Engineer: The target is an M48 family metallopeptidase from uncultured Alistipes sp., possibly just one domain of it: RAALPPQLDPREEREQTEALRRAAQADLPPRIERLARQKGLRYAGLTIRAARTKWGSCSGRNTISLNLYLMTLPEHLRDFVILHELCHTVHHDHSPRFHALLDRLTGGREKELARELKRFAIRG

The starting minibinder is: QEEKEERRRRIRRLRRILVRIIKTIERLMKRFKKKPEDREEVIIAILYYINFYEALVKLLRKLLKQ

The predicted pose of the binder on its target:
Amino acid sequence: RAALPPQLDPREEREQTEALRRAAQADLPPRIERLARQKGLRYAGLTIRAARTKWGSCSGRNTISLNLYLMTLPEHLRDFVILHELCHTVHHDHSPRFHALLDRLTGGREKELARELKRFAIRG
Amino acid sequence: QEEKEERRRRIRRLRRILVRIIKTIERLMKRFKKKPEDREEVIIAILYYINFYEALVKLLRKLLKQ
Repeated sequence: RAALPPQLDPREEREQTEALRRAAQADLPPRIERLARQKGLRYAGLTIRAARTKWGSCSGRNTISLNLYLMTLPEHLRDFVILHELCHTVHHDHSPRFHALLDRLTGGREKELARELKRFAIRG
Repeated sequence: QEEKEERRRRIRRLRRILVRIIKTIERLMKRFKKKPEDREEVIIAILYYINFYEALVKLLRKLLKQ
């Protein structure tokens, strides 16, 4: 069962989502730029959107999409999702090489962080 | 001017949302105490709203500095 917050009326929900979108627009672009620079990775572009099933994605052309609900995650998991998508600019699958890279970039904590992330549900 | 009025509206809206979040956290904490069997779910919900609160406080601080 997902551990989502209590229900709001539709207007309040729209207000909260829009506020969260603005917070994401302020936080996520400098965050991914900083992480990419720190890890020596590059990406072609960034979009921020609401999605129901994914925290982020990376296209074949290395455009990264980040879910605005990342702002409801603890900061270290927000960073983990971004690092996951940045690794897809190098390995466009979930091969052993992808996992080795992500594990290196997370200081050996990939499996731990992935397990922790599963405790959270995307609101939307 | 219009930009200043829009900024003020955003600040007022953020304050209303922050108050709502605090009240939601208070209700979740009462639920945590009352229903031990639901504690994992309730803790995750509390974390959701705490991070939400923190994100909006940062946004509010930026708007107040402009």

Analyst: The structures and binding effects here, however plausible, are predictions rather than measurements.

Engineer: The first trial changes the binder's second helix: Y to F at position 48 and Y to R at position 49. What happens?

Analyst: It comes out behind in the prediction, so the start remains the reference. F48 keeps the target's T72 and R123 and adds Y69 and G124, but R49 gives up the tyrosine's contact with target P5. Losing that ring against proline may be the cost, though neither edit is tested alone.

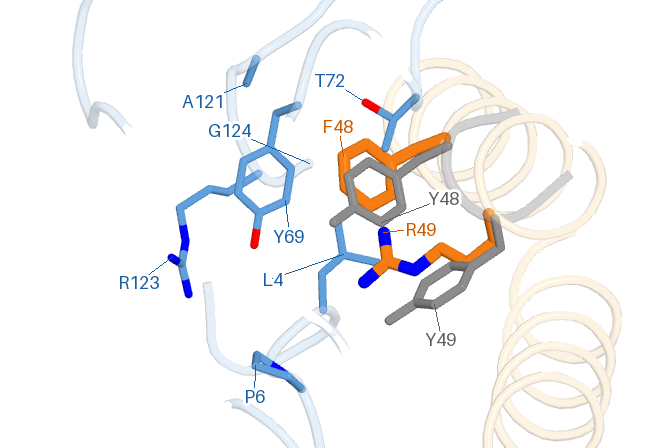
Y to F at position 48 and Y to R at position 49 near target Y69, T72 and R123, with old side chains gray, new ones orange and target residues blue. Each close-up shows one of several predicted models, with close polar atoms joined by dashes; the text counts only contacts that most of the models share.

Engineer: What about E to A at both positions 40 and 41, in the same helix?

Analyst: That falls behind in the prediction. Binder E40 loses its salt bridge to target R119, and E41 its bridge to R1. A41 touches target A3, which probably cannot replace the charge pairing.

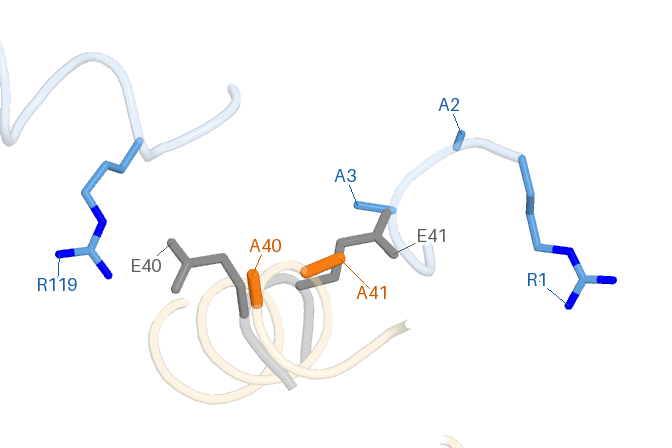
E to A at positions 40 and 41, with target R1, A3 and R119.

Engineer: And E to W at position 41 with L to W at position 56?

Analyst: The prediction puts it far behind, with no reliable placement on the target. In the reference, E41 pairs with target R1 and L56 rests on A19. Lost charge or crowding by tryptophan could be responsible.

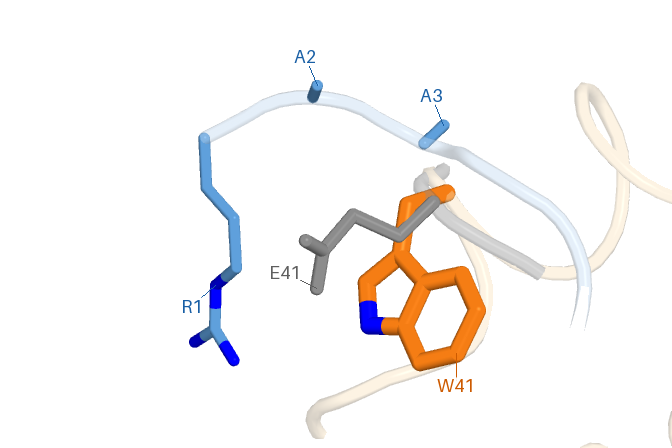
E to W at position 41, overlaid on the earlier pose, near target R1, A2 and A3.

Engineer: Next is R to L at position 10, in the first helix, and A to S at position 55, in the second.

Analyst: This comes out ahead in the prediction and becomes the reference. Binder R10 sits near the target's equally positive R22, whereas leucine lies against it without repulsion. S55 keeps alanine's contact with target M71 and adds a hydrogen bond to its backbone. Either could help.

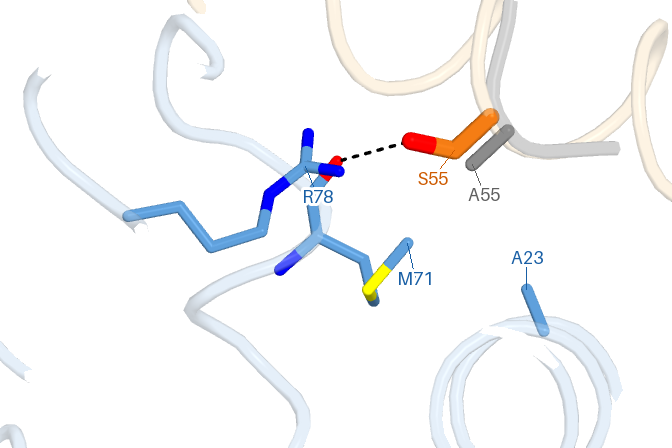
A to S at position 55, with target A23, M71 and R78.

Engineer: On that design, how about E to D at position 40 and L to M at position 47?

Analyst: They come out level in the prediction, so the reference stays. Methionine covers target F120 as leucine does. The shorter D40 loses the bridge to target R119, apparently at little cost.

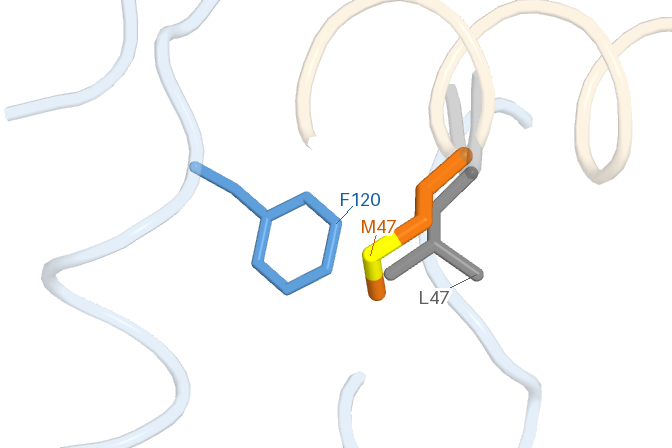
L to M at position 47, beside target F120.

Engineer: Suppose E to D at position 40 comes with R to N at position 27 instead?

Analyst: Level again in the prediction, and not kept. Position 27, in the first helix, has no consistent target contact either way. The bridge to target R119 disappears again, suggesting it is dispensable.

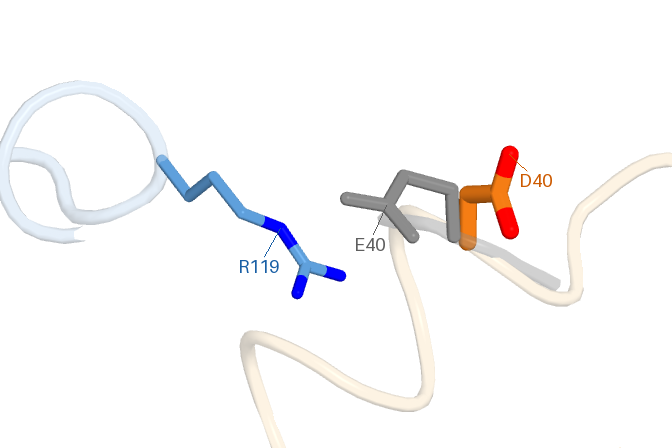
E to D at position 40, with target R119.

Engineer: What do L to E at position 28 and R to Y at position 31 do?

Analyst: They leave the design behind in the prediction. In the first helix, position 28 goes from no lasting contact to a salt bridge with target R1, and Y31 also touches R1. But R31's hydrogen bond to the target's A2 backbone is gone, which may outweigh those gains.

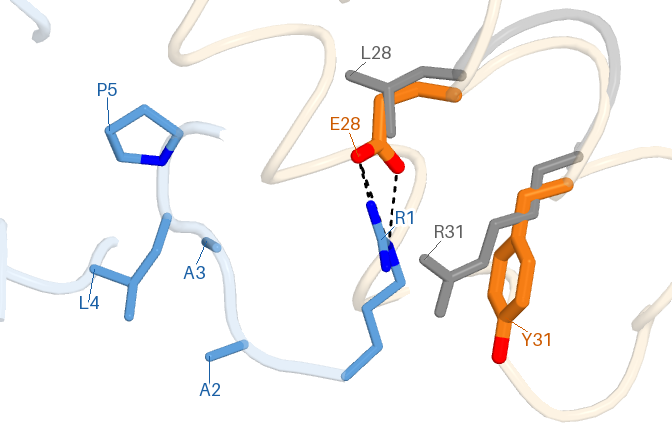
L to E at position 28 and R to Y at position 31, with target R1 through P5.

Engineer: Then R to K at position 20 with F to E at position 52?

Analyst: It comes out far behind in the prediction, without a dependable pose. The reference's R20 touches target E12 and pairs with E15, while F52 lies against Q16, L20 and T72. Lysine preserves the charge, so I suspect the cost of burying glutamate beside the target's leucine.

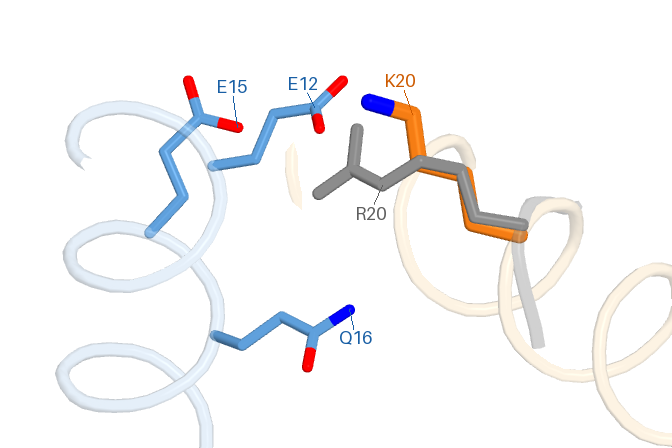
R to K at position 20, overlaid on the earlier pose, near target E12, E15 and Q16.

Engineer: How about L to A at position 14 and L to I at position 59?

Analyst: That pair lands far behind in the prediction. Binder L14 only grazes target A19, and alanine loses even that, while I59 keeps leucine's contacts with target R22 and A23. These small changes hardly explain the drop. Poorer packing between the binder's helices is one possibility.

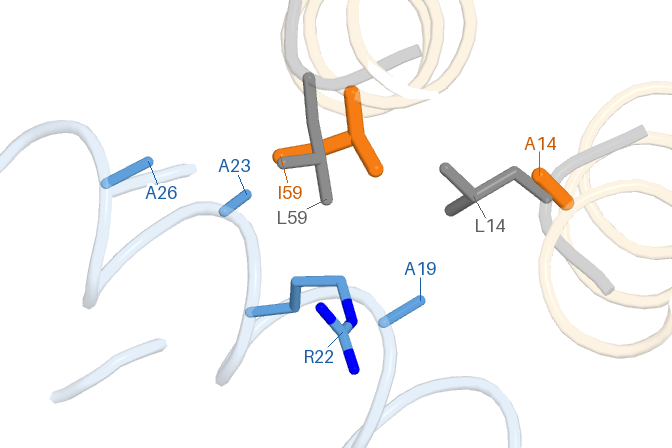
L to A at position 14 and L to I at position 59, with target A19, R22 and A23.

Engineer: And L to I at position 28 with L to Y at position 59?

Analyst: The prediction has it about even, so the reference holds. Neither residue at 28 engages the target steadily. Y59 keeps target R22 and A23 and reaches A26, so there seems to be room for a ring, without evident benefit.

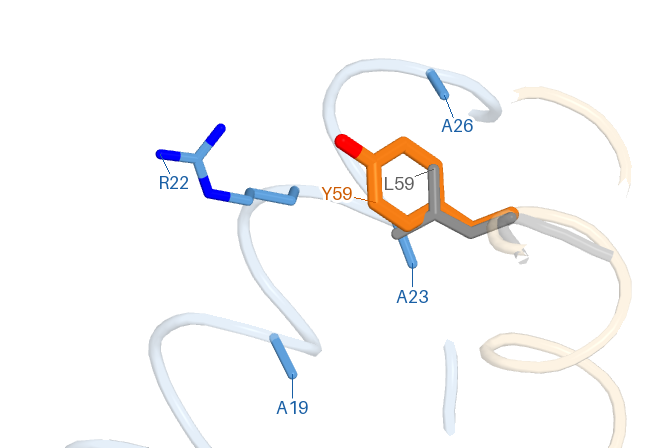
L to Y at position 59, with target R22, A23 and A26.

Engineer: What follows from L to Q at position 56 and K to R at position 58?

Analyst: The design drops far behind in the prediction and has no trustworthy placement. The reference's L56 meets target A19, and K58 pairs with E75. Arginine could still make that pair, so polar glutamine is the likelier problem. Together with the tryptophan variant, this suggests 56 needs a medium hydrophobic residue.

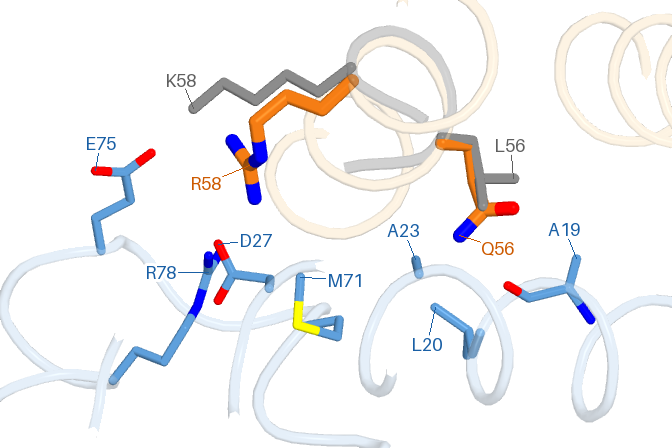
L to Q at position 56 and K to R at position 58, overlaid on the earlier pose, near target A19, L20 and E75.

Engineer: Now I to F at position 17 and E to Y at position 41?

Analyst: Far behind in the prediction. F17 keeps isoleucine's contacts with target E15 and Q16 and adds A19, while Y41 trades the R1 salt bridge for a touch on A2. Every variant replacing E41 has lost ground, though always alongside another edit.

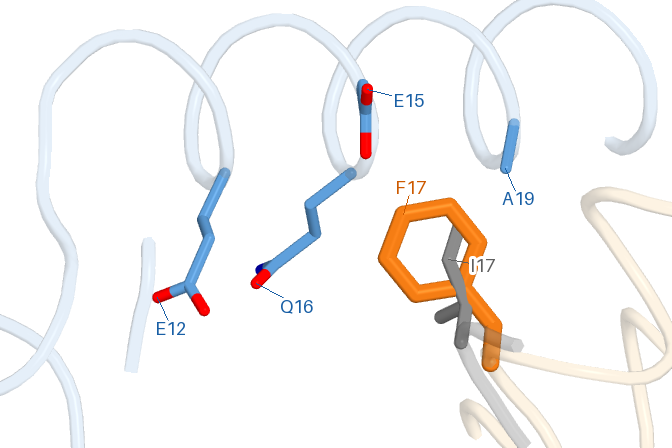
I to F at position 17, with target E15, Q16 and A19.

Engineer: What about R to L at position 13 and V to T at position 42?

Analyst: This trial comes out ahead in the prediction and is the new reference. Binder R13 touches target E15, and leucine reaches both E15 and E18, perhaps lying along their nonpolar stems. Binder R9 also gains a bridge to E18, although new like-charge pairs appear nearby. Position 42 has no lasting target contact either way, but could act indirectly.

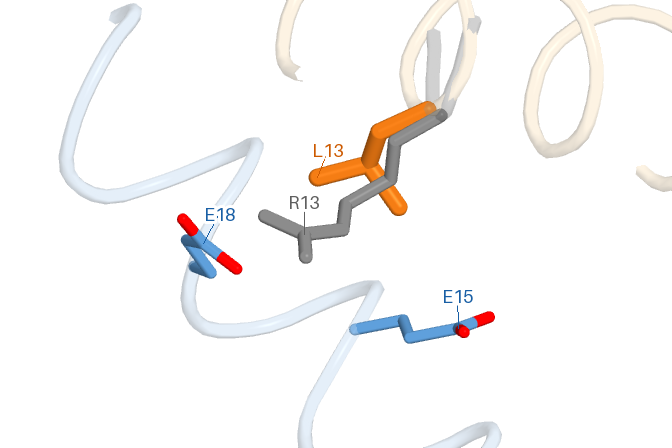
R to L at position 13, with target E15 and E18.

Engineer: From there, I to M at position 44 and F to A at position 52?

Analyst: It moves ahead in the prediction and takes over as the reference. M44 retains isoleucine's contacts with target R119 and F120. A52 only brushes target L20, M71 and T72, giving up the ring's packing. Meanwhile, binder R20 gains target L8, and T24 and R27 gain Q7, while Y49 leaves P5. Removing bulk may let that target loop settle differently, though methionine could contribute.

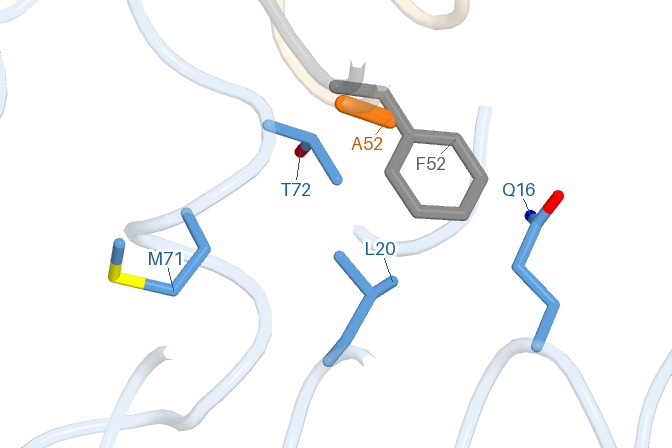
F to A at position 52, with target Q16, L20, M71 and T72.

Engineer: And A to M at position 45 with A to R at position 52?

Analyst: That comes out far behind in the prediction, with the pose uncertain. The reference's A45 just reaches target L4, and A52 sits by L20. Methionine may crowd the loop, and arginine, like glutamate earlier, may bury a charge.

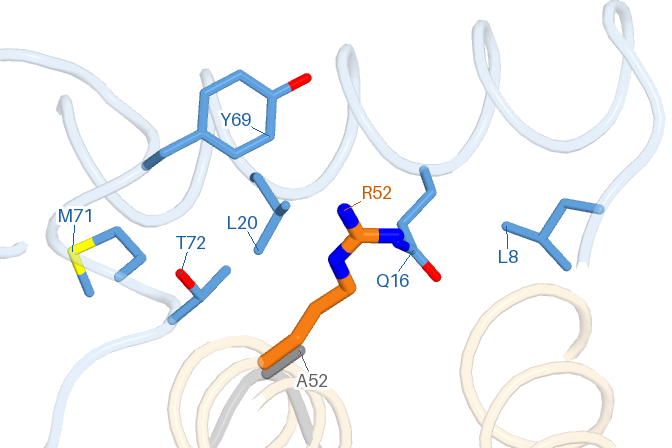
A to R at position 52, overlaid on the earlier pose, near target Q16, L20 and T72.

Engineer: How do T to I at position 24 and E to S at position 54 fare?

Analyst: They draw level in the prediction and are not kept. I24 adds target L8 to threonine's contact with Q7, and S54 removes a negative charge near target E75. Binder R27 loses its hydrogen bond to Q7 and R31 its contact with P5, possibly cancelling the gains.

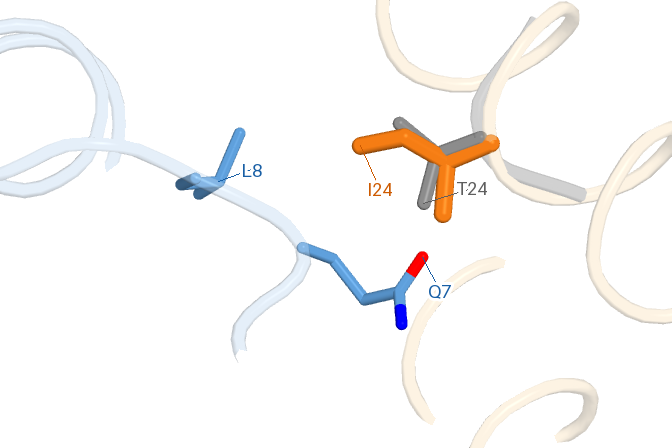
T to I at position 24, with target Q7 and L8.

Engineer: What about R to K at position 20 with A to T at position 52?

Analyst: The prediction shows no real change, and the reference stands. K20 keeps the bridge to target E12 but loses E15 and L8, and sits near positive R11. T52 fits against target Q16 and L20 more fully than alanine. Lysine being tolerated here points to glutamate at 52 as the earlier problem.

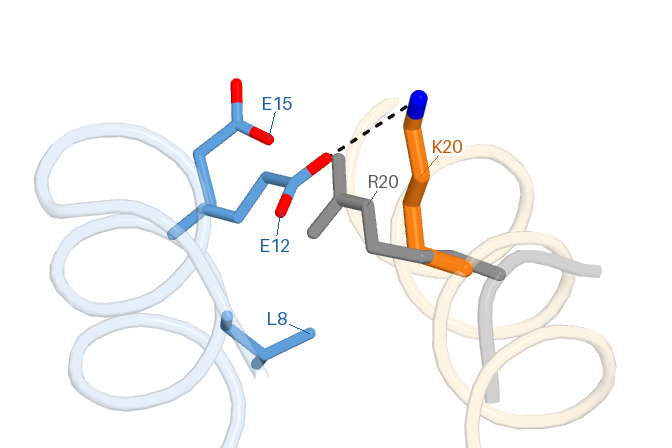
R to K at position 20, with target L8, E12 and E15.

Engineer: And N to V at position 51 with K to L at position 58?

Analyst: It comes out even in the prediction, leaving the reference in place. V51 still touches target T72, L73 and P74 but loses asparagine's hydrogen bond to the T72 backbone. L58 gives up the bridge to target E75. Neither polar link appears essential.

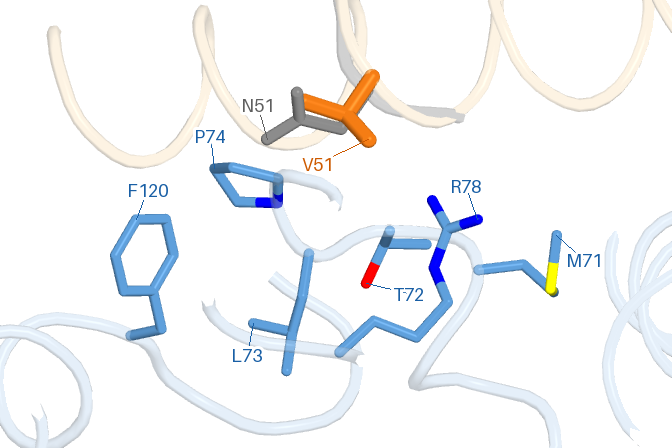
N to V at position 51, with target T72, L73 and P74.

Engineer: Which design is best overall?

Analyst: The one carrying L10, L13, T42, M44, A52 and S55. It comes out far ahead of the start in the prediction, with a confidently modelled interface: QEEKEERRRLIRLLRRILVRIIKTIERLMKRFKKKPEDREETIMAILYYINAYESLVKLLRKLLKQ

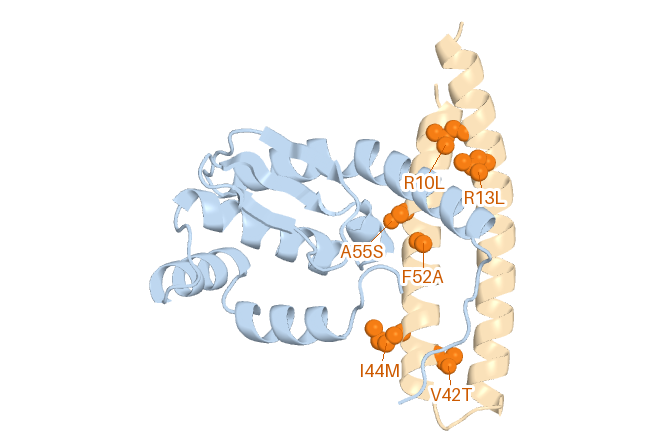
The final complex, with the target pale blue, the binder pale orange and side chains differing from the start as orange spheres.

Engineer: So what does this target want from a binder?

Analyst: The predictions favor hydrophobic contact along the target helix from E15 to A23, supplied by binder L10, L13, I17, L56 and L59. They also favor methionine at 44 against target F120, a small uncharged residue at 52, and serine at 55 bonding to the M71 backbone. Around these, they favor keeping binder E41 paired with target R1, a positive residue at 20 facing E12, and R31, Y48 and Y49 against the target's loops. Positions 40, 51 and 58 look more forgiving.

Since all edits come in pairs, individual credit is inferred. The features to avoid appear to be charge at 52, a polar or very bulky residue at 56, loss of the acid at 41, and arginine at 10 facing target R22.